Designing a helical minibinder against chorismate mutase

The binder covers a mostly helical surface of Aliikangiella chorismate mutase, where leucines lie among polar and charged side chains, along with a neighboring loop. Every structure and binding effect described here is a computed estimate, untested by experiment.

Target sequence: MKEPEANNTHSDLDELRKAIDRIDEKLINLLTQRSNCVEKIAEIKCHSKVSIYDSERENKILQAVTENNPTKYQSVDMANIFHAILRAGLNQQLLYRSEHIDD

Starting binder, 63 residues: MMTKYELIKKLIEIADKYARREKAALERKFSPDMSEEEIYAAYKEFRKSDAELFQALEEIVDN

The binder's first helix lies along target residues R87 to E99. Its second runs from target V76 past H83 and L94 to the target loop at S51 to Y53. Each design modifies the current lead, initially the starting binder, and substitutions carry forward only when that lead is replaced.

With I8->V and F54->T in place, the binder is predicted to underperform the current lead. Valine keeps the first-helix contacts with target L94 and S98. On the second helix, F54 spans target I52, Y53, L90 and L94, whereas threonine retains only L90. Its new hydrogen bond to target R87 apparently cannot replace that packing.

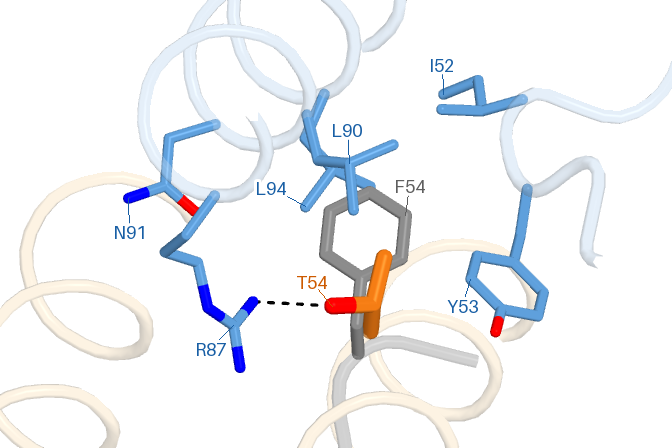
F54->T, with the old side chain gray, the new one orange, and target residues including I52, Y53, R87 and L90 blue. In every panel, a dashed line is a polar contact in that particular model; some don't hold up in repeat predictions, and the text doesn't count them.

In modeled binding, the variant with I12->N and E36->V is severely impaired. No reliable bound arrangement emerges. E36 only grazes the target, while I12 nestles against target N91, L94 and L95, so placing a polar amide beside those leucines is the likelier cause.

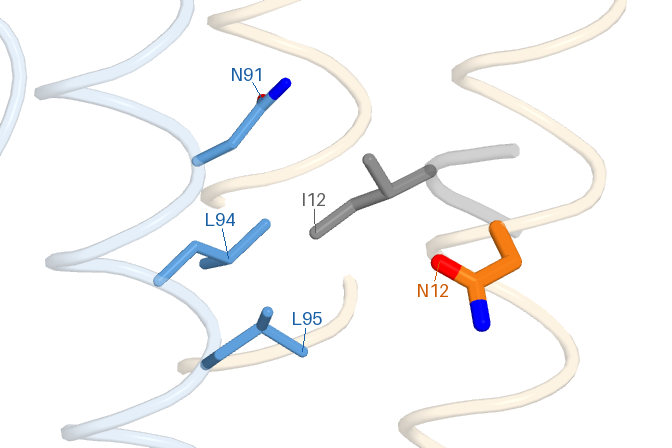
I12->N overlaid on the earlier pose, beside target N91, L94 and L95.

After D16->E, K23->N and F54->L, the tentative prediction is sharply reduced binding. The binder's placement becomes uncertain. Lengthening D16 could disturb its salt bridge to target R87 and hydrogen bond to target N91, and leucine offers less surface than the F54 ring. K23 had only brushed target N80.

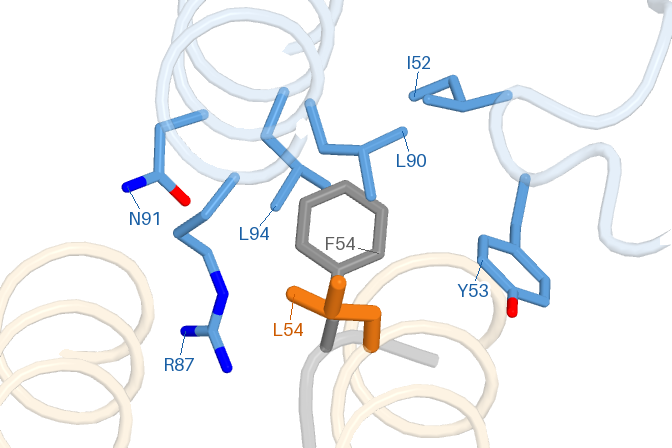
F54->L among target I52, Y53, L90 and L94.

Carrying Y5->I, A15->I and K23->R on its first helix, the design is expected to bind far more weakly than the current lead. Position 5 keeps target E99 but loses L95, and binder D50 leaves target H83. R23 gains packing against target N80, while position 15 remains marginal. These modest shifts only partly explain the drop.

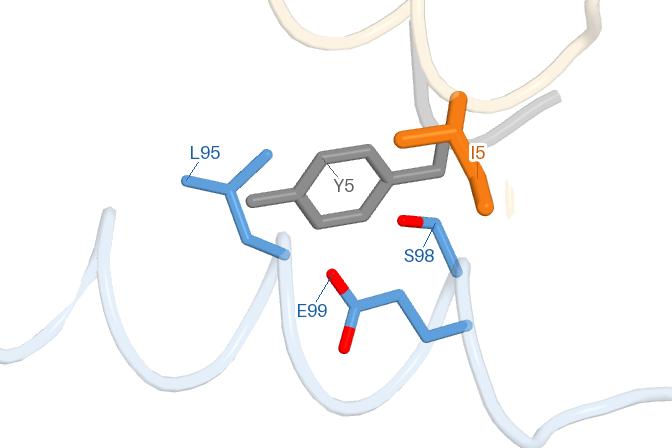
Y5->I near target L95, S98 and E99.

It would seem that K4->L, K9->H and L57->M leave predicted affinity much lower. In the lead, K9 rests against target L95 and L57 against target L94, with K4 at the fringe. Packing over those leucines may suffer, but the modeled complex is too uncertain to tell.

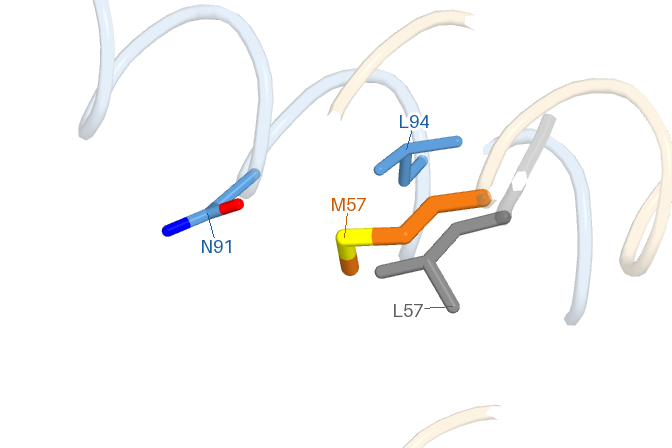
L57->M beside target N91 and L94.

With Y40->M, R47->F and A51->G in its second helix, the binder is predicted to outperform the current lead. Y40 packed only against target V76, while flexible methionine also reaches T66, S75 and A79. F47 keeps target L62 and H83 and adds A79 and N80. Glycine largely gives up target Y53, and binder K23 gains a hydrogen bond to target N80. Broader nonpolar coverage plausibly explains the gain, though no substitution can take sole credit. All three carry forward in the new lead.

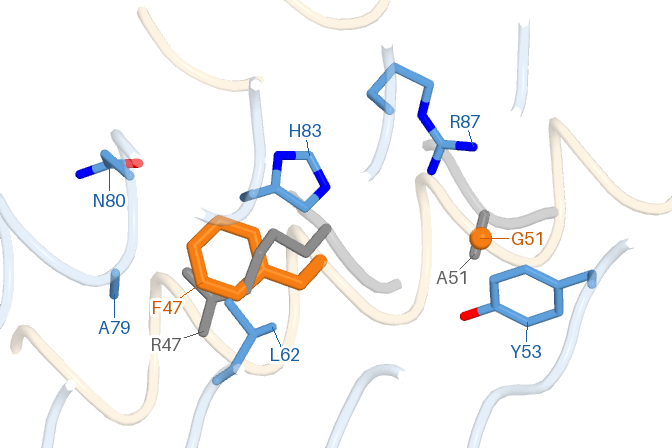
R47->F and A51->G with target Y53, L62, A79, N80 and H83.

Computed binding is impaired in the variant with D16->L and E58->A. Leucine forfeits the hydrogen bond to target N91. E58 had hydrogen-bonded to target S51 and the backbone of I52 and Y53, and formed a salt bridge with target R97. Alanine can do neither, and new loop contacts from binder V61 and D62 seem insufficient compensation.

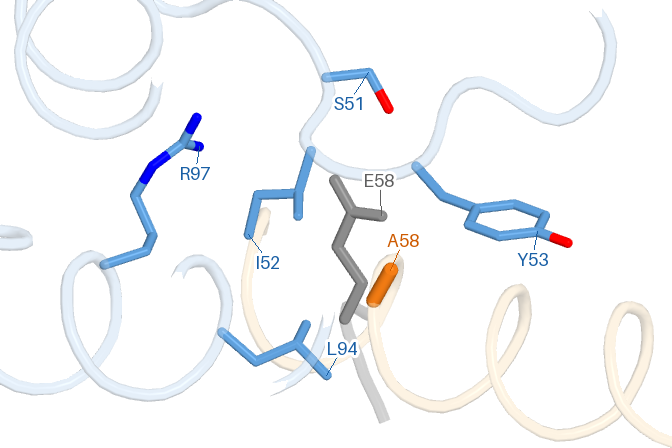
E58->A beside target S51, I52, Y53 and R97.

Binding after F47->L and Q55->L is tentatively predicted to fall. Position 55 still meets target Y53, but L47 holds only target L62 and H83, releasing A79 and N80. The ring's wider reach probably matters, since fresh contacts elsewhere do not rescue the design.

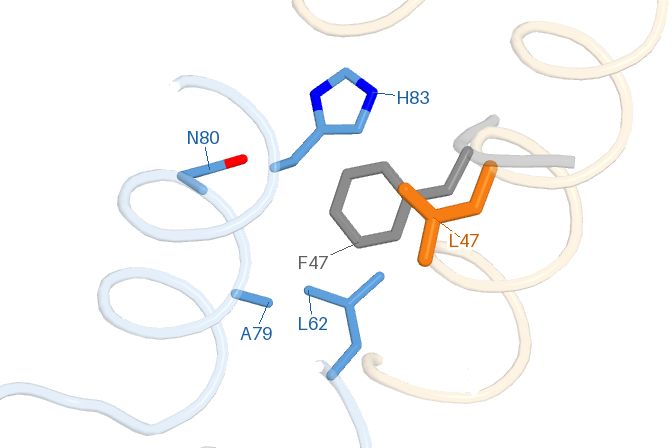
F47->L among target L62, A79, N80 and H83.

Carrying Y5->F, I12->F and K23->L, the design is modeled as a far weaker binder than the current lead. It finds no dependable placement. A ring at position 12 may crowd target L94 and L95, and L23 cannot donate lysine's hydrogen bond to target N80.

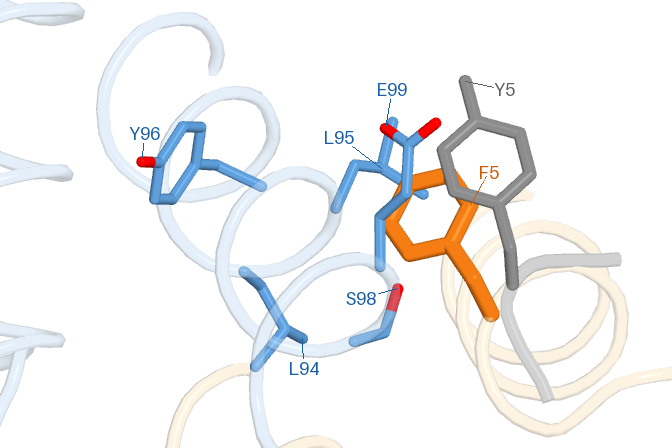
Y5->F superimposed on the earlier pose, near target L95 and E99.

K23->A and E58->G appear to leave computed affinity far lower. The bound geometry is unresolved, but the side chains that bonded to target N80, R97 and the loop are gone. Glycine may also loosen the binder's second helix.

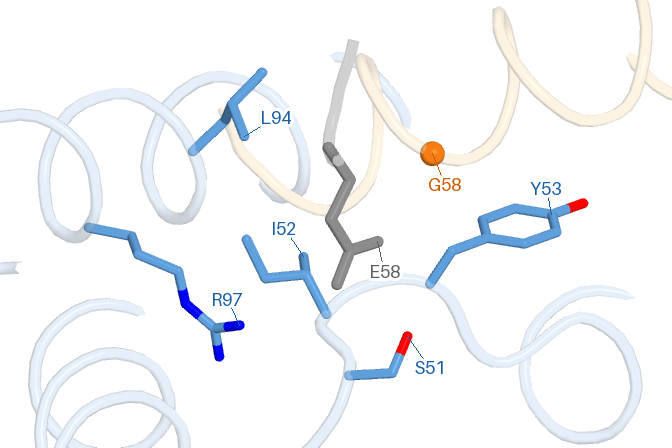
E58->G laid over the earlier pose, with target S51, I52, Y53 and R97.

With I8->V and D16->N in place, the binder is expected to outperform the current lead. Valine preserves packing against target L94 and S98, while neutral N16 only skims target N91, to which aspartate had hydrogen-bonded. The contacts do not explain the improvement. This design becomes the lead, keeping both substitutions.

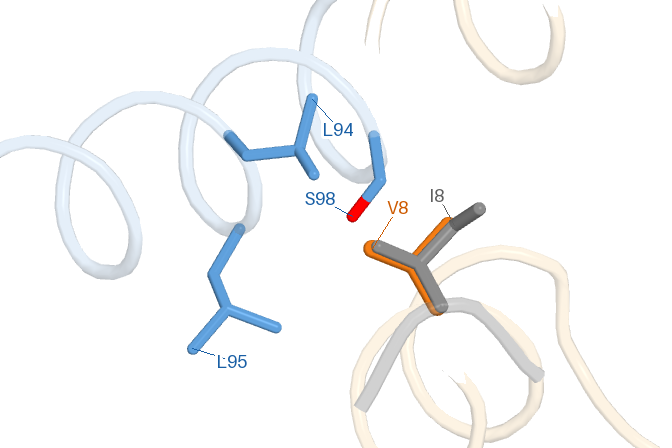
I8->V beside target L94, L95 and S98.

For predicted binding, the variant with E22->Q and L57->I is badly impaired. Position 22 has no lasting target contact before or after. I57 nearly loses target L94, binder F54 leaves target I52 and Y53, and binder D50 stops packing against target H83. Isoleucine branches closer to the backbone than leucine, which might shift how the helix sits.

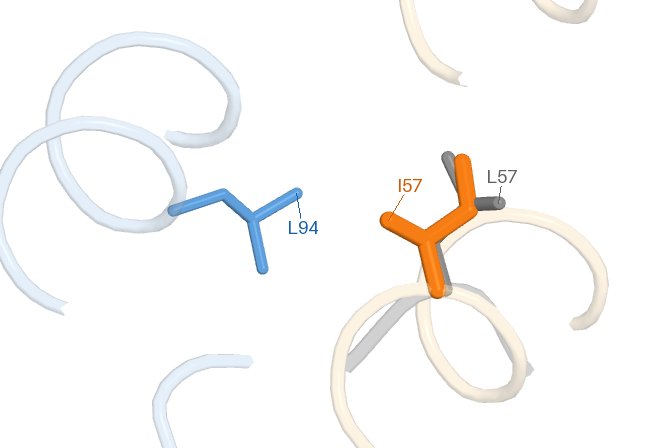
L57->I next to target L94.

After F54->L and L57->W, modeled binding looks greatly reduced. L54 keeps target L90 and gains R87 but loses I52, Y53 and L94. Despite its size, W57 scarcely reaches target L94, and binder E58 loses its bond to the target Y53 backbone. Hydrophobicity alone seems insufficient here without a matching shape.

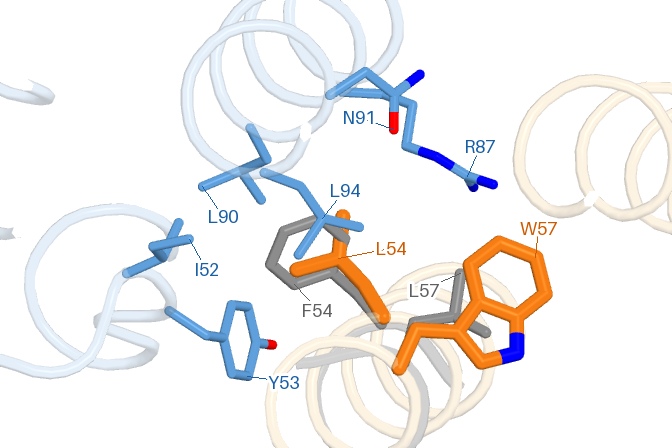
F54->L and L57->W with target I52, Y53, R87, L90 and L94.

Carrying K17->E and F54->T, the design is predicted to be a weaker binder than the current lead. Position 17 stays off the interface. Threonine again trades most of the ring's packing for a hydrogen bond to target R87, and binder V61 loses target L94, suggesting that nonpolar coverage is worth more here.

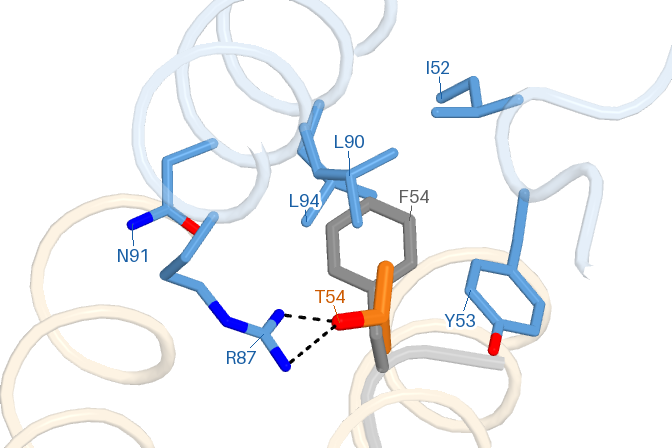
F54->T near target I52, Y53, R87, L90 and L94.

It would seem that Y43->F, F47->I and L57->V lower the computed affinity. F43 adds target A79 to its contacts, but I47 loses target A79 and N80, and V57 hardly reaches target L94. The smaller side chains probably leave these patches underfilled.

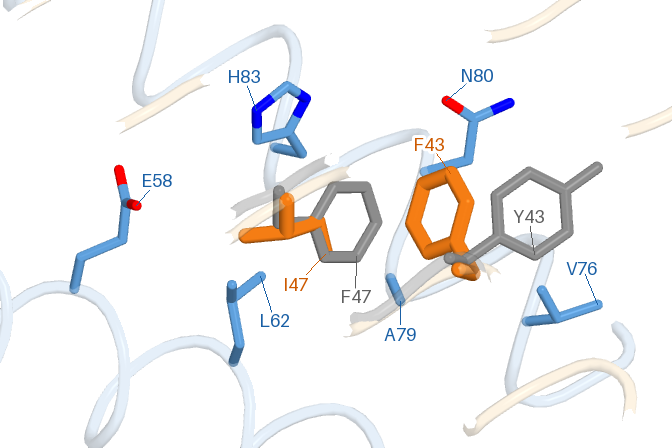
F47->I and Y43->F among target L62, V76, A79, N80 and H83.

Expected binding is severely impaired with E36->L, F54->T and Q55->E. No trustworthy complex results. E36 had no persistent target contact, whereas F54 and Q55 both leaned on target Y53, so weakened support for that loop is a plausible cause.

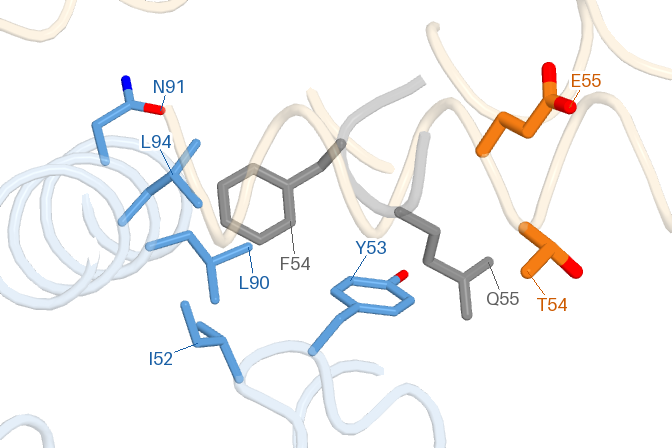
F54->T and Q55->E overlaid on the earlier pose, near target I52, Y53 and L90.

Following F46->E, D50->R and Q55->D, the tentative prediction is much weaker binding. R50 still touches target H83 and R87 but loses aspartate's hydrogen bond and salt bridge to them, and probably repels R87. D55 slips away from target Y53, as does the hydrogen bond from binder E58. Position 46 remains peripheral.

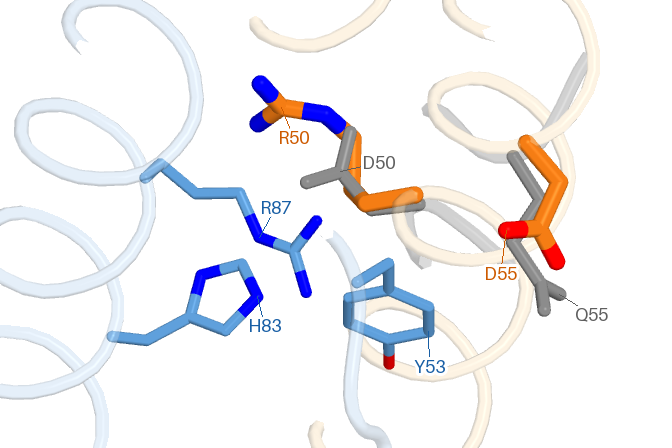
D50->R and Q55->D with target Y53, H83 and R87.

With F54->T and L57->I in place, the binder is predicted to underperform the current lead. This time I57 maintains packing against target L94, so its fit seems to depend on context. T54 retains only target L90, again pointing to the missing ring.

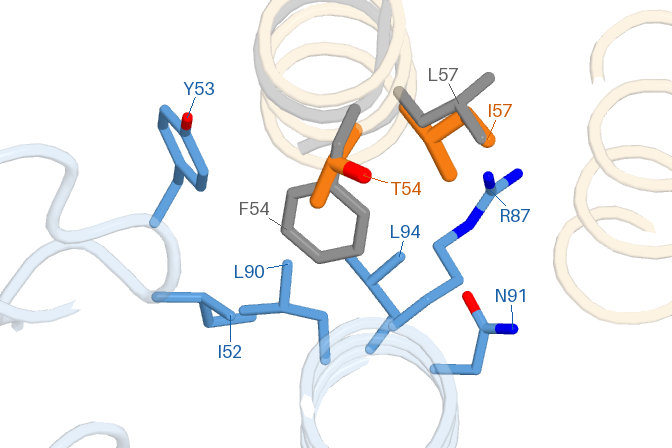
F54->T and L57->I beside target I52, Y53, L90 and L94.

The best design overall combines I8->V, D16->N, Y40->M, R47->F and A51->G. It is predicted to bind far better than the starting binder, with a confidently modeled interface.

Final sequence: MMTKYELVKKLIEIANKYARREKAALERKFSPDMSEEEIMAAYKEFFKSDGELFQALEEIVDN

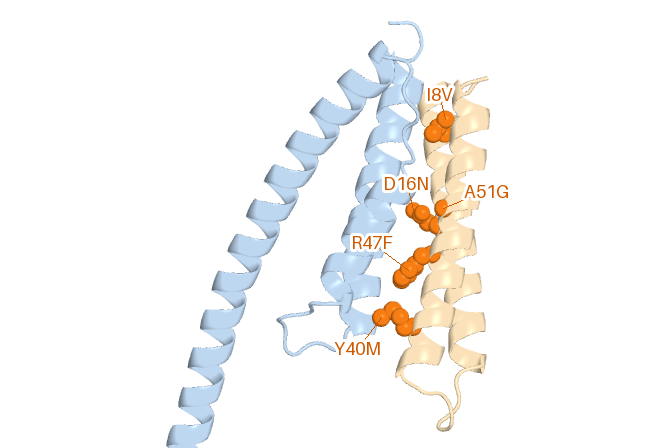
The final complex, with the target pale blue, the binder pale orange and side chains that differ from the start as orange spheres.

The predictions favor a binder that covers two nonpolar patches with well-fitted side chains. Around target L62, V76 and A79, they favor flexible M40 alongside aromatic Y43 and F47. Around target L90, L94 and L95, they favor aliphatic I12 and L57 and an F54 ring that also reaches the loop, flanked by Y5, V8 and V61. The preferred polar partners are K23 for target N80, acidic D50 for target H83 and R87, and acidic E58 for the target's loop backbone and R97.

Because substitutions were made in groups, advice on single positions remains an inference. The predictions argue against shrinking the binder's rings at 47 and 54, making position 12 polar or bulky, reshaping L57, replacing K23, or removing the negative charge at 50 or 58.